The binder, a nanobody, covers a largely helical surface of a HigA family antidote from Duganella, where aromatic and aliphatic side chains lie among charged ones. All structures and binding effects here are computed, and none is measured.

Target: MIEDKMRPIHPGEILREDFMVPLKMKPAAFATVLDLPLPVLSDVLNEKRSISAEIAAHIVRHFGGHVDFWLRLQKSYDDKTASLKPGQPGPARPAASS

Starting nanobody: EVQLVESGGGLVQPGGSLRLSCAASGRTFDIYLMGWFRQAPGQEREFVALIFWRTGTTDYSDSAKGRFTISRDNAKNTVYLQMNSLKPEDTGVYFCAAGGYTSNGGYYWGQGTQVTVSS

Co-folded model of the target and the binder:
Amino acid sequence: MIEDKMRPIHPGEILREDFMVPLKMKPAAFATVLDLPLPVLSDVLNEKRSISAEIAAHIVRHFGGHVDFWLRLQKSYDDKTASLKPGQPGPARPAASS
Amino acid sequence: EVQLVESGGGLVQPGGSLRLSCAASGRTFDIYLMGWFRQAPGQEREFVALIFWRTGTTDYSDSAKGRFTISRDNAKNTVYLQMNSLKPEDTGVYFCAAGGYTSNGGYYWGQGTQVTVSS
């Protein structure tokens, strides 16, 4: 990775790489742990849905931390991807960079 | 159990710099993030900076942005806080914190290191 801090990082990537992969959890098990509907969580993990305050609260309830942290991560991603000319693929979902 | 040991605090004049270190030991595979909080006398502990362990993603409080940089050394299980352009308002005890997968929503905490910026 040449300049990691230059690329946008969606909160879904953090959930996959800092939580699911090390814990060896599949999306369904992770959804149960977080008490979230699987379709909602899967959309965040696939970077098709923004992390909301409500979703962040479920993460914080289980793992700790602060809701505002997750919201700042999402805002940073949104700001960086808005400055990149997006080929936004779908309505109602945030574009994923991949 | 995770143990955190801070170092690098001290007395510095306004505009000066300090580098804090925090070494983690014990069940370090439980750590998913590390960070720094600070507490001035009579105040609640406030967030300063954090870093996610695997992705290296960082976040800063408004007061830290542009002046402080958090970084990590994976091989040493150590996180650093480079503090530049220090102000009297930065005075306080700086605590290393670690979020663990199994800490049930809490943080592991170090003992703290005193940072004093005298005007």

Numbering runs sequentially along each chain, without an antibody scheme. Each substitution is made in the reference, the best design so far, and judged against it.

## Round 1

Problem: Binder F52, in CDR2, nestles among target I14, D18, F19, W70 and L73. Tighter or looser predicted binding after F to K at position 52?

Solution: Far looser, with no reliable placement of the binder. This mostly hydrophobic site probably cannot accommodate a charge in place of the ring.

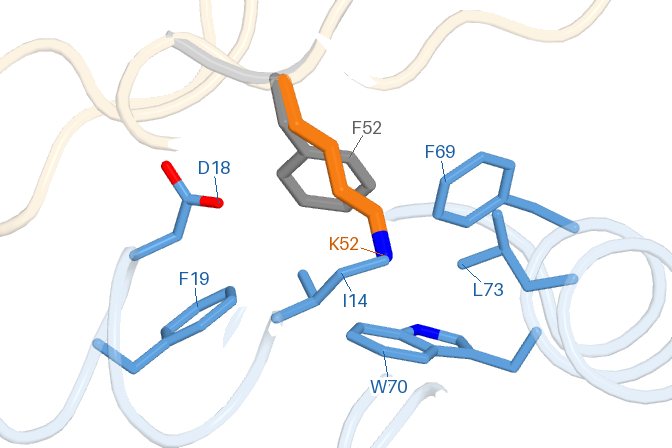
F to K at position 52, overlaid on the earlier pose near target I14, F19 and W70, with the old side chain gray, the new orange and target residues blue. Throughout, dashed lines are the polar contacts of just the one model drawn; the text counts only contacts that most of the models share.

## Round 2

Problem: Binder T57, in CDR2, touches target I14. True or false: T to V at position 57 strengthens predicted binding.

Solution: True, and V57 enters the reference. It meets target I9 as well as I14. Trading a hydroxyl for a methyl likely suits these nonpolar neighbors.

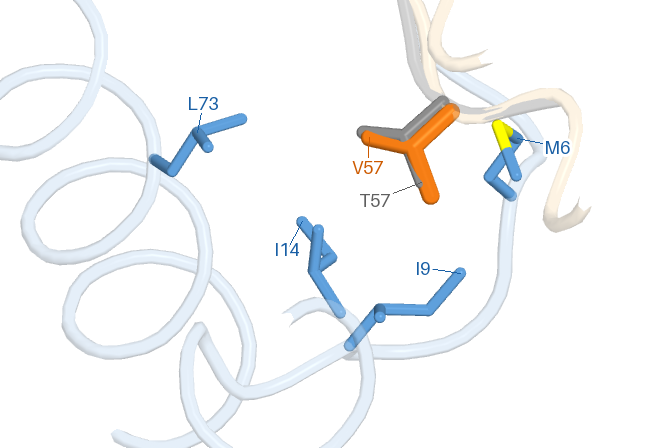
T to V at position 57, near target I9 and I14.

## Round 3

Problem: Binder G99, in CDR3, makes no lasting target contact. Does G to L at position 99 strengthen the modelled hold?

Solution: Yes, and L99 is kept. Leucine rests against target G64, plausibly covering loop backbone that glycine cannot reach.

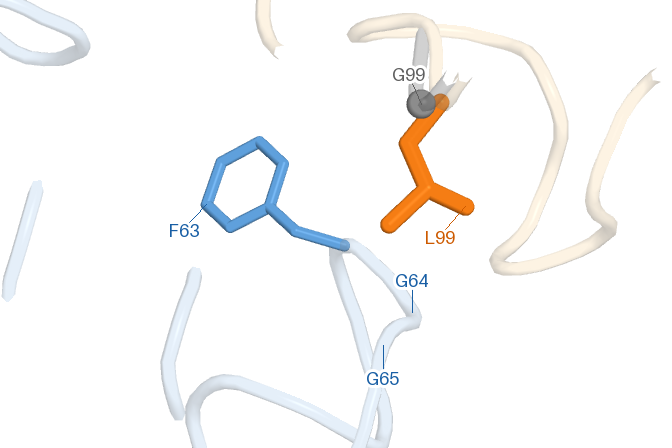
G to L at position 99, beside target F63, G64 and G65.

## Round 4

Problem: Binder G100, in CDR3, also lacks a persistent contact. In your view, does G to D at position 100 improve predicted sticking?

Solution: No, it stays roughly where it was, and G100 remains. Aspartate only grazes target F63, apparently finding no partner for its charge.

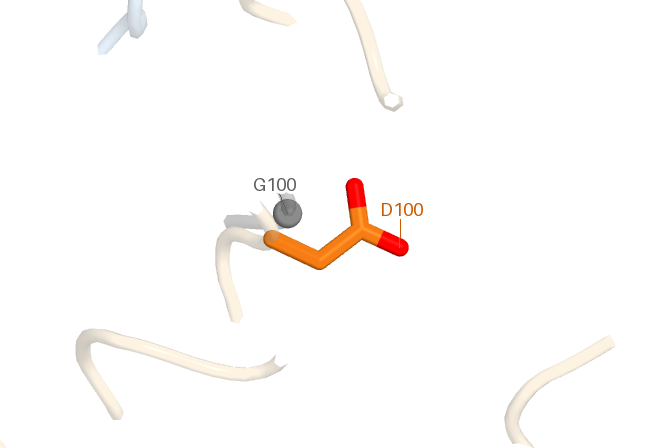
G to D at position 100, with no target residue close enough to draw.

## Round 5

Problem: Binder Y32, in CDR1, lies against target F19 and F63 and hydrogen-bonds to the F63 backbone. Could you tell whether Y to K at position 32 improves computed affinity?

Solution: It drops sharply, and no trustworthy binding arrangement emerges. A flexible, charged side chain is probably a poor partner for these phenylalanines.

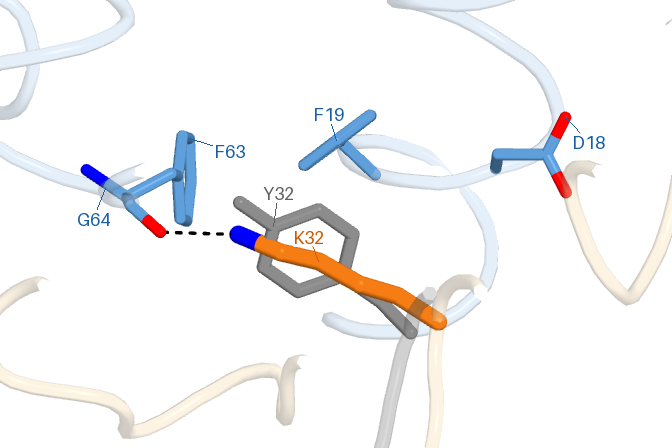
Y to K at position 32, near target F19 and F63.

## Round 6

Problem: Binder Y107, in CDR3, brushes target G65, H66 and F69. Is Y to G at position 107 likely to make the binder stickier?

Solution: No, it is predicted to be less sticky. Glycine keeps no regular contact. Those light touches may matter, or tyrosine may support the loop's shape.

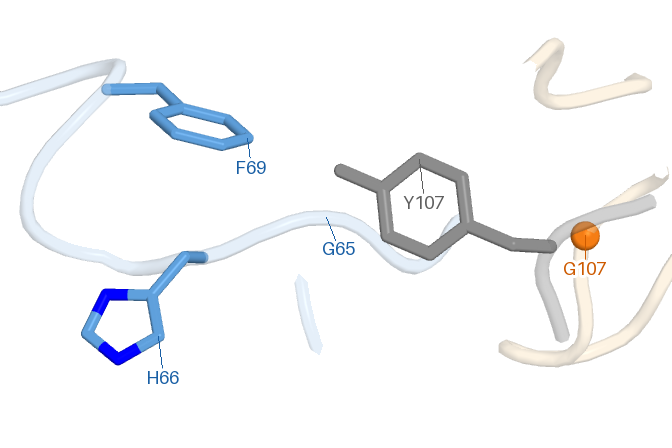
Y to G at position 107, near target G65, H66 and F69.

## Round 7

Problem: Binder L99 rests against target G64. Tighter or looser modelled binding after L to T at position 99?

Solution: Much looser. Threonine loses G64 and only skims target F63, although binder L33 gains contact with target F69. A shorter, polar side chain likely covers this loop poorly.

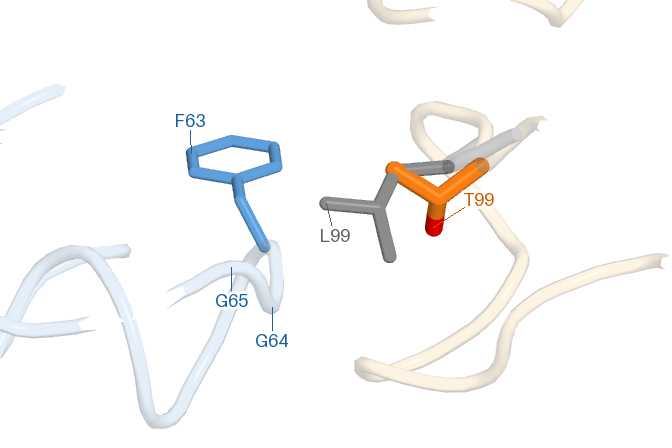
L to T at position 99, beside target F63, G64 and G65.

## Round 8

Problem: Binder V57 touches target I9 and I14. True or false: V to F at position 57 strengthens predicted binding.

Solution: False; it weakens. The ring additionally reaches target M6 and L73, but binder L99 loses target G64. The extra bulk may shift the binder, so more contact need not mean a better fit.

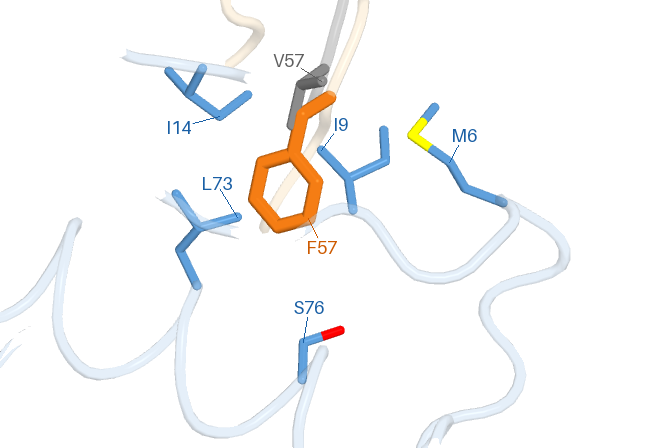
V to F at position 57, among target M6, I9, I14 and L73.

## Round 9

Problem: Binder D59, in CDR2, lies against target R72 and forms a salt bridge with it. Does D to V at position 59 strengthen the modelled hold?

Solution: Yes, and V59 joins the reference. Valine touches target R72 and L73, while R72 gains a salt bridge with binder D62 and a hydrogen bond to the binder's Y60 backbone. The design seems to add hydrophobic contact while the arginine finds other polar partners.

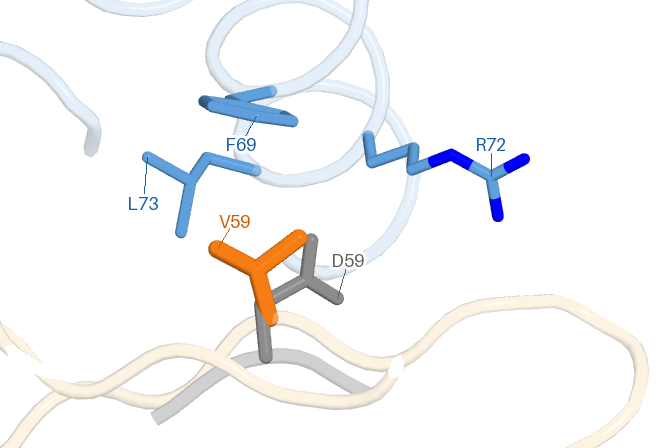
D to V at position 59, near target F69, R72 and L73.

## Round 10

Problem: Binder T55, in CDR2, touches target E17 and D18, hydrogen-bonding to D18 through both backbone and side chain. Would you expect T to N at position 55 to improve sticking?

Solution: No, predicted binding is far worse. Asparagine retains only the backbone bond, and binder F52 and R54 lose their packing against D18. The loop's fit is probably disturbed.

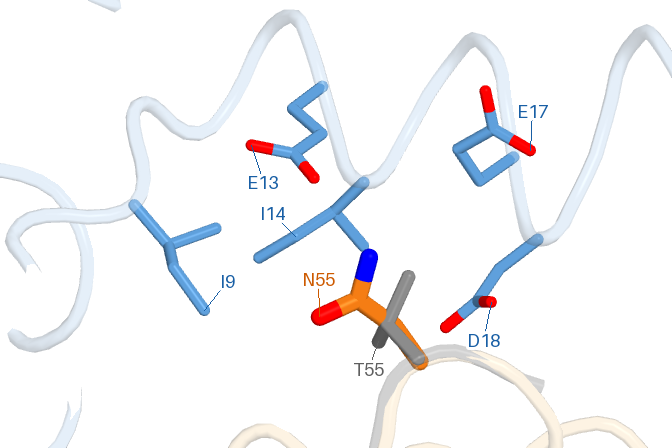
T to N at position 55, near target E17 and D18.

## Round 11

Problem: Binder Y107 now lightly touches target G65 and F69. Can you say whether Y to L at position 107 improves computed affinity?

Solution: It falls steeply. Leucine, like glycine, holds no consistent contact, so hydrophobic bulk alone seems insufficient. The contacts do not explain the size of the loss.

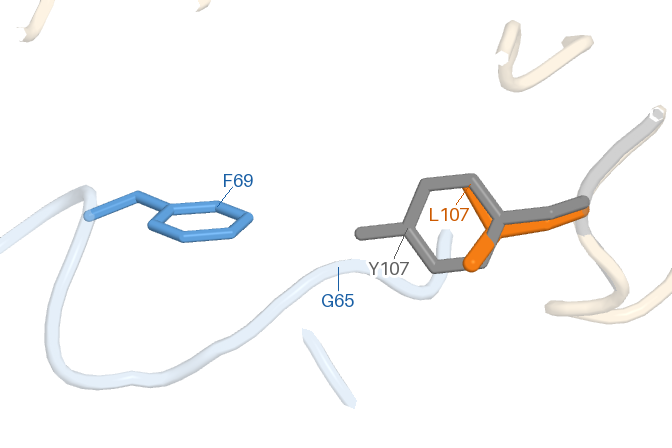
Y to L at position 107, near target G65 and F69.

## Round 12

Problem: Binder L50, in CDR2, leans on target F69. Is L to D at position 50 likely to make the binder stickier?

Solution: No, the prediction is less sticky. Aspartate scarcely reaches F69, and binder F47 loses target R72. A short, charged side chain presumably covers the ring poorly.

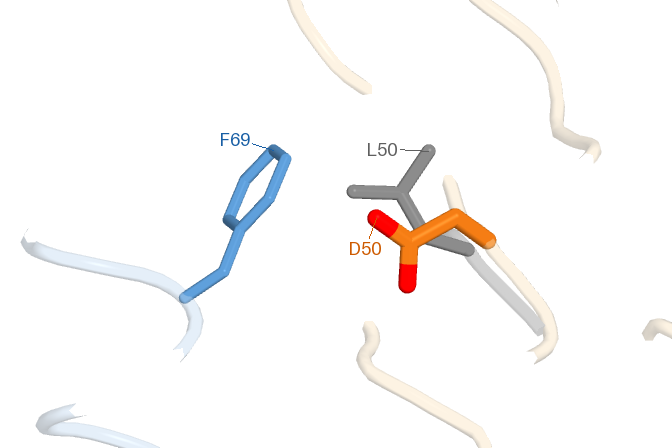
L to D at position 50, beside target F69.

## Round 13

Problem: Binder T55 touches target E17 and hydrogen-bonds to D18. Tighter or looser predicted binding after T to M at position 55?

Solution: Neither, really, so T55 stays. Methionine keeps the backbone bond and packing against E17 and D18, and extends to target I9 and E13. That added surface may offset the lost side-chain bond.

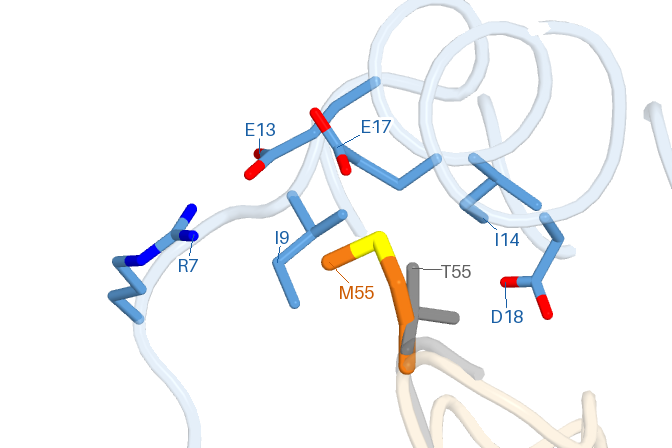
T to M at position 55, near target I9, E13, E17 and D18.

## Round 14

Problem: Binder L99 sits against target G64. True or false: L to I at position 99 strengthens modelled binding.

Solution: False; it is essentially unchanged, and L99 stays. Isoleucine brushes target F63, G64 and G65. Since it branches like threonine yet is tolerated, size and nonpolar character seem to matter more than branching.

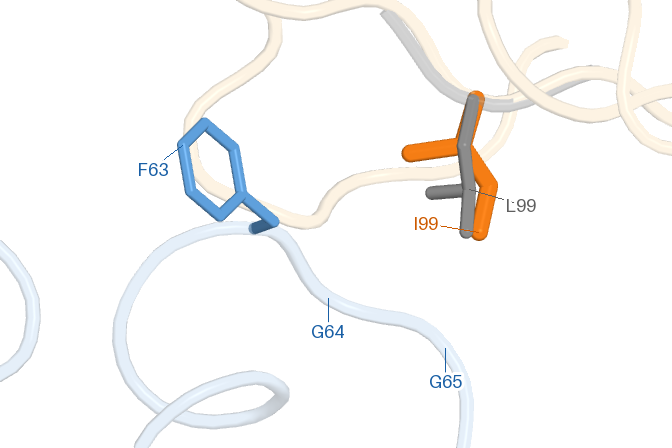
L to I at position 99, beside target F63, G64 and G65.

## Round 15

Problem: Binder Y32 meets target F19 and F63, bonding to the latter's backbone. Does Y to N at position 32 strengthen the predicted hold?

Solution: No, it gets weaker. Asparagine keeps F19 but loses F63, and binder F47 and T55 lose target R72 and E17, respectively. It is probably too small to span the aromatic patch.

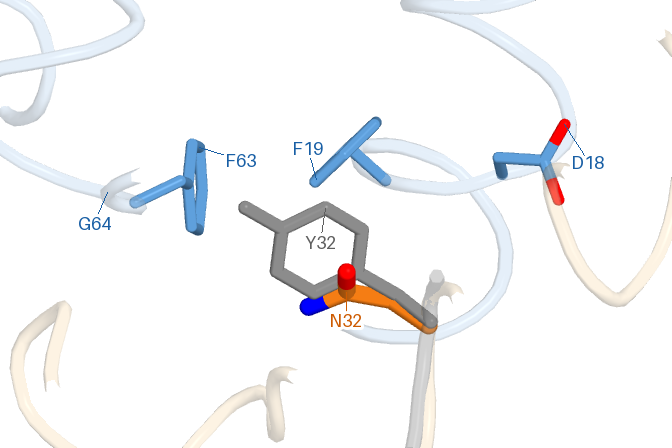
Y to N at position 32, near target F19 and F63.

## Round 16

Problem: Binder T55 lies along target E17 and bonds to D18. What is your view: does T to H at position 55 improve predicted sticking?

Solution: No, it worsens. Histidine keeps the backbone bond, touches target I9, E13, I14 and E17, and hydrogen-bonds to E13, but binder F52 loses target D18 and F19. Like asparagine, it may unsettle F52, which flexible methionine appears to spare.

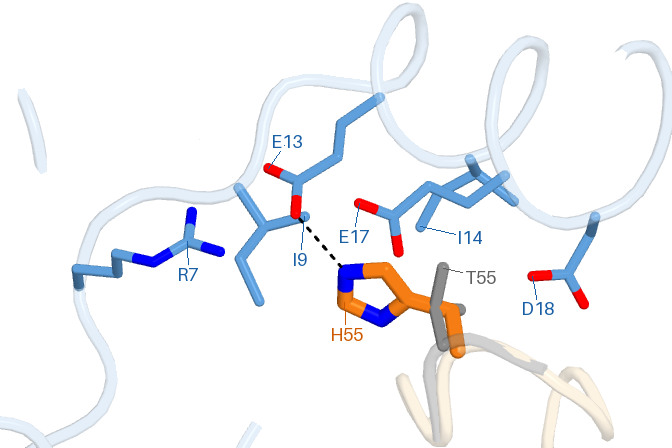
T to H at position 55, near target E13, I14, E17 and D18.

## Round 17

Problem: Binder R54, in CDR2, touches target D18 and P22, and its backbone hydrogen-bonds to D18. Could you judge whether R to D at position 54 improves computed affinity?

Solution: It drops greatly, leaving the binder's position uncertain. Aspartate likely repels the acidic target E17 and D18.

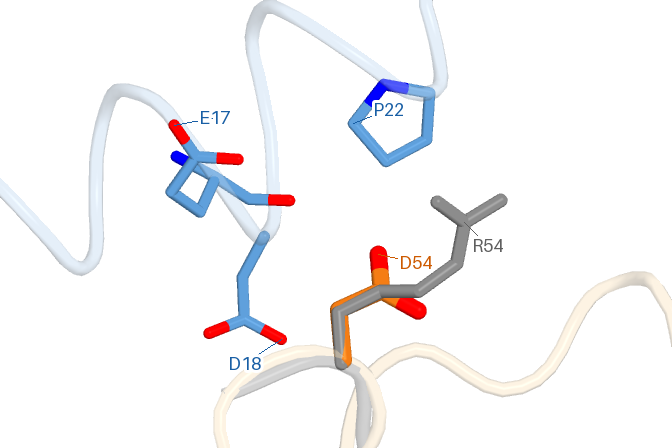
R to D at position 54, overlaid on the earlier pose near target E17, D18 and P22.

## Round 18

Problem: Binder Y32 contacts target F19 and F63 and bonds to the F63 backbone. Is Y to F at position 32 likely to make the binder stickier?

Solution: No, predicted binding is about the same, and Y32 remains. Phenylalanine keeps both aromatic contacts without the hydrogen bond, suggesting that the ring matters more than the hydroxyl.

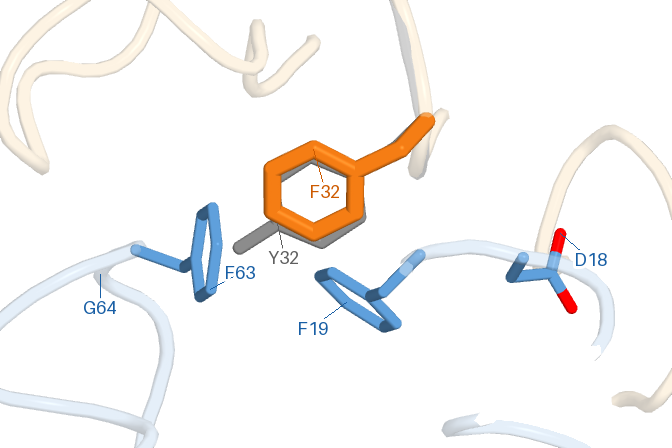
Y to F at position 32, near target F19 and F63.

## What the target wants

The best design carries T to V at position 57, G to L at position 99 and D to V at position 59. It is predicted to bind far better than the start, with a confidently modelled interface.

Final nanobody: EVQLVESGGGLVQPGGSLRLSCAASGRTFDIYLMGWFRQAPGQEREFVALIFWRTGVTVYSDSAKGRFTISRDNAKNTVYLQMNSLKPEDTGVYFCAALGYTSNGGYYWGQGTQVTVSS

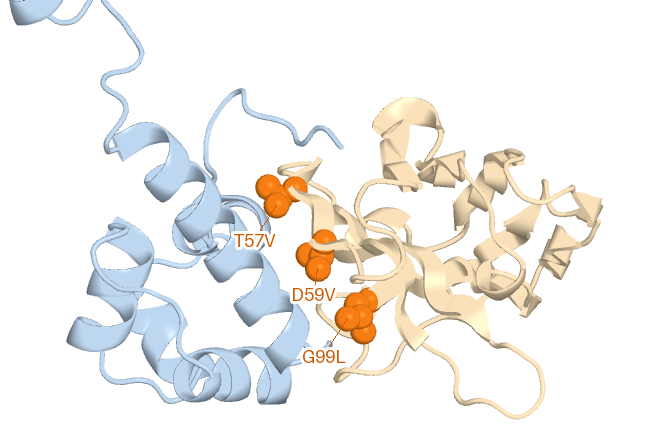
The final complex, with the target pale blue, the binder pale orange and the changed side chains as orange spheres.

The predictions favor aromatic rings at binder positions 52, among target I14, F19, W70 and L73, and 32, against target F19 and F63. Around them, they favor modest nonpolar side chains: leucine at 50 against target F69, valine at 57 by I9 and I14, valine at 59 by R72 and L73, and leucine or isoleucine at 99 by G64.

Target D18 takes hydrogen bonds from binder R54, T55 (methionine fares similarly) and the untested Y101, while target R72 pairs with binder D62. Tyrosine is preferred at binder position 107 despite its faint contacts.

In the binder, the predictions disfavor lysine at 32 or 52, aspartate at 50 or 54, small polar residues at 32 or 99, asparagine or histidine at 55, and a bulky ring at 57.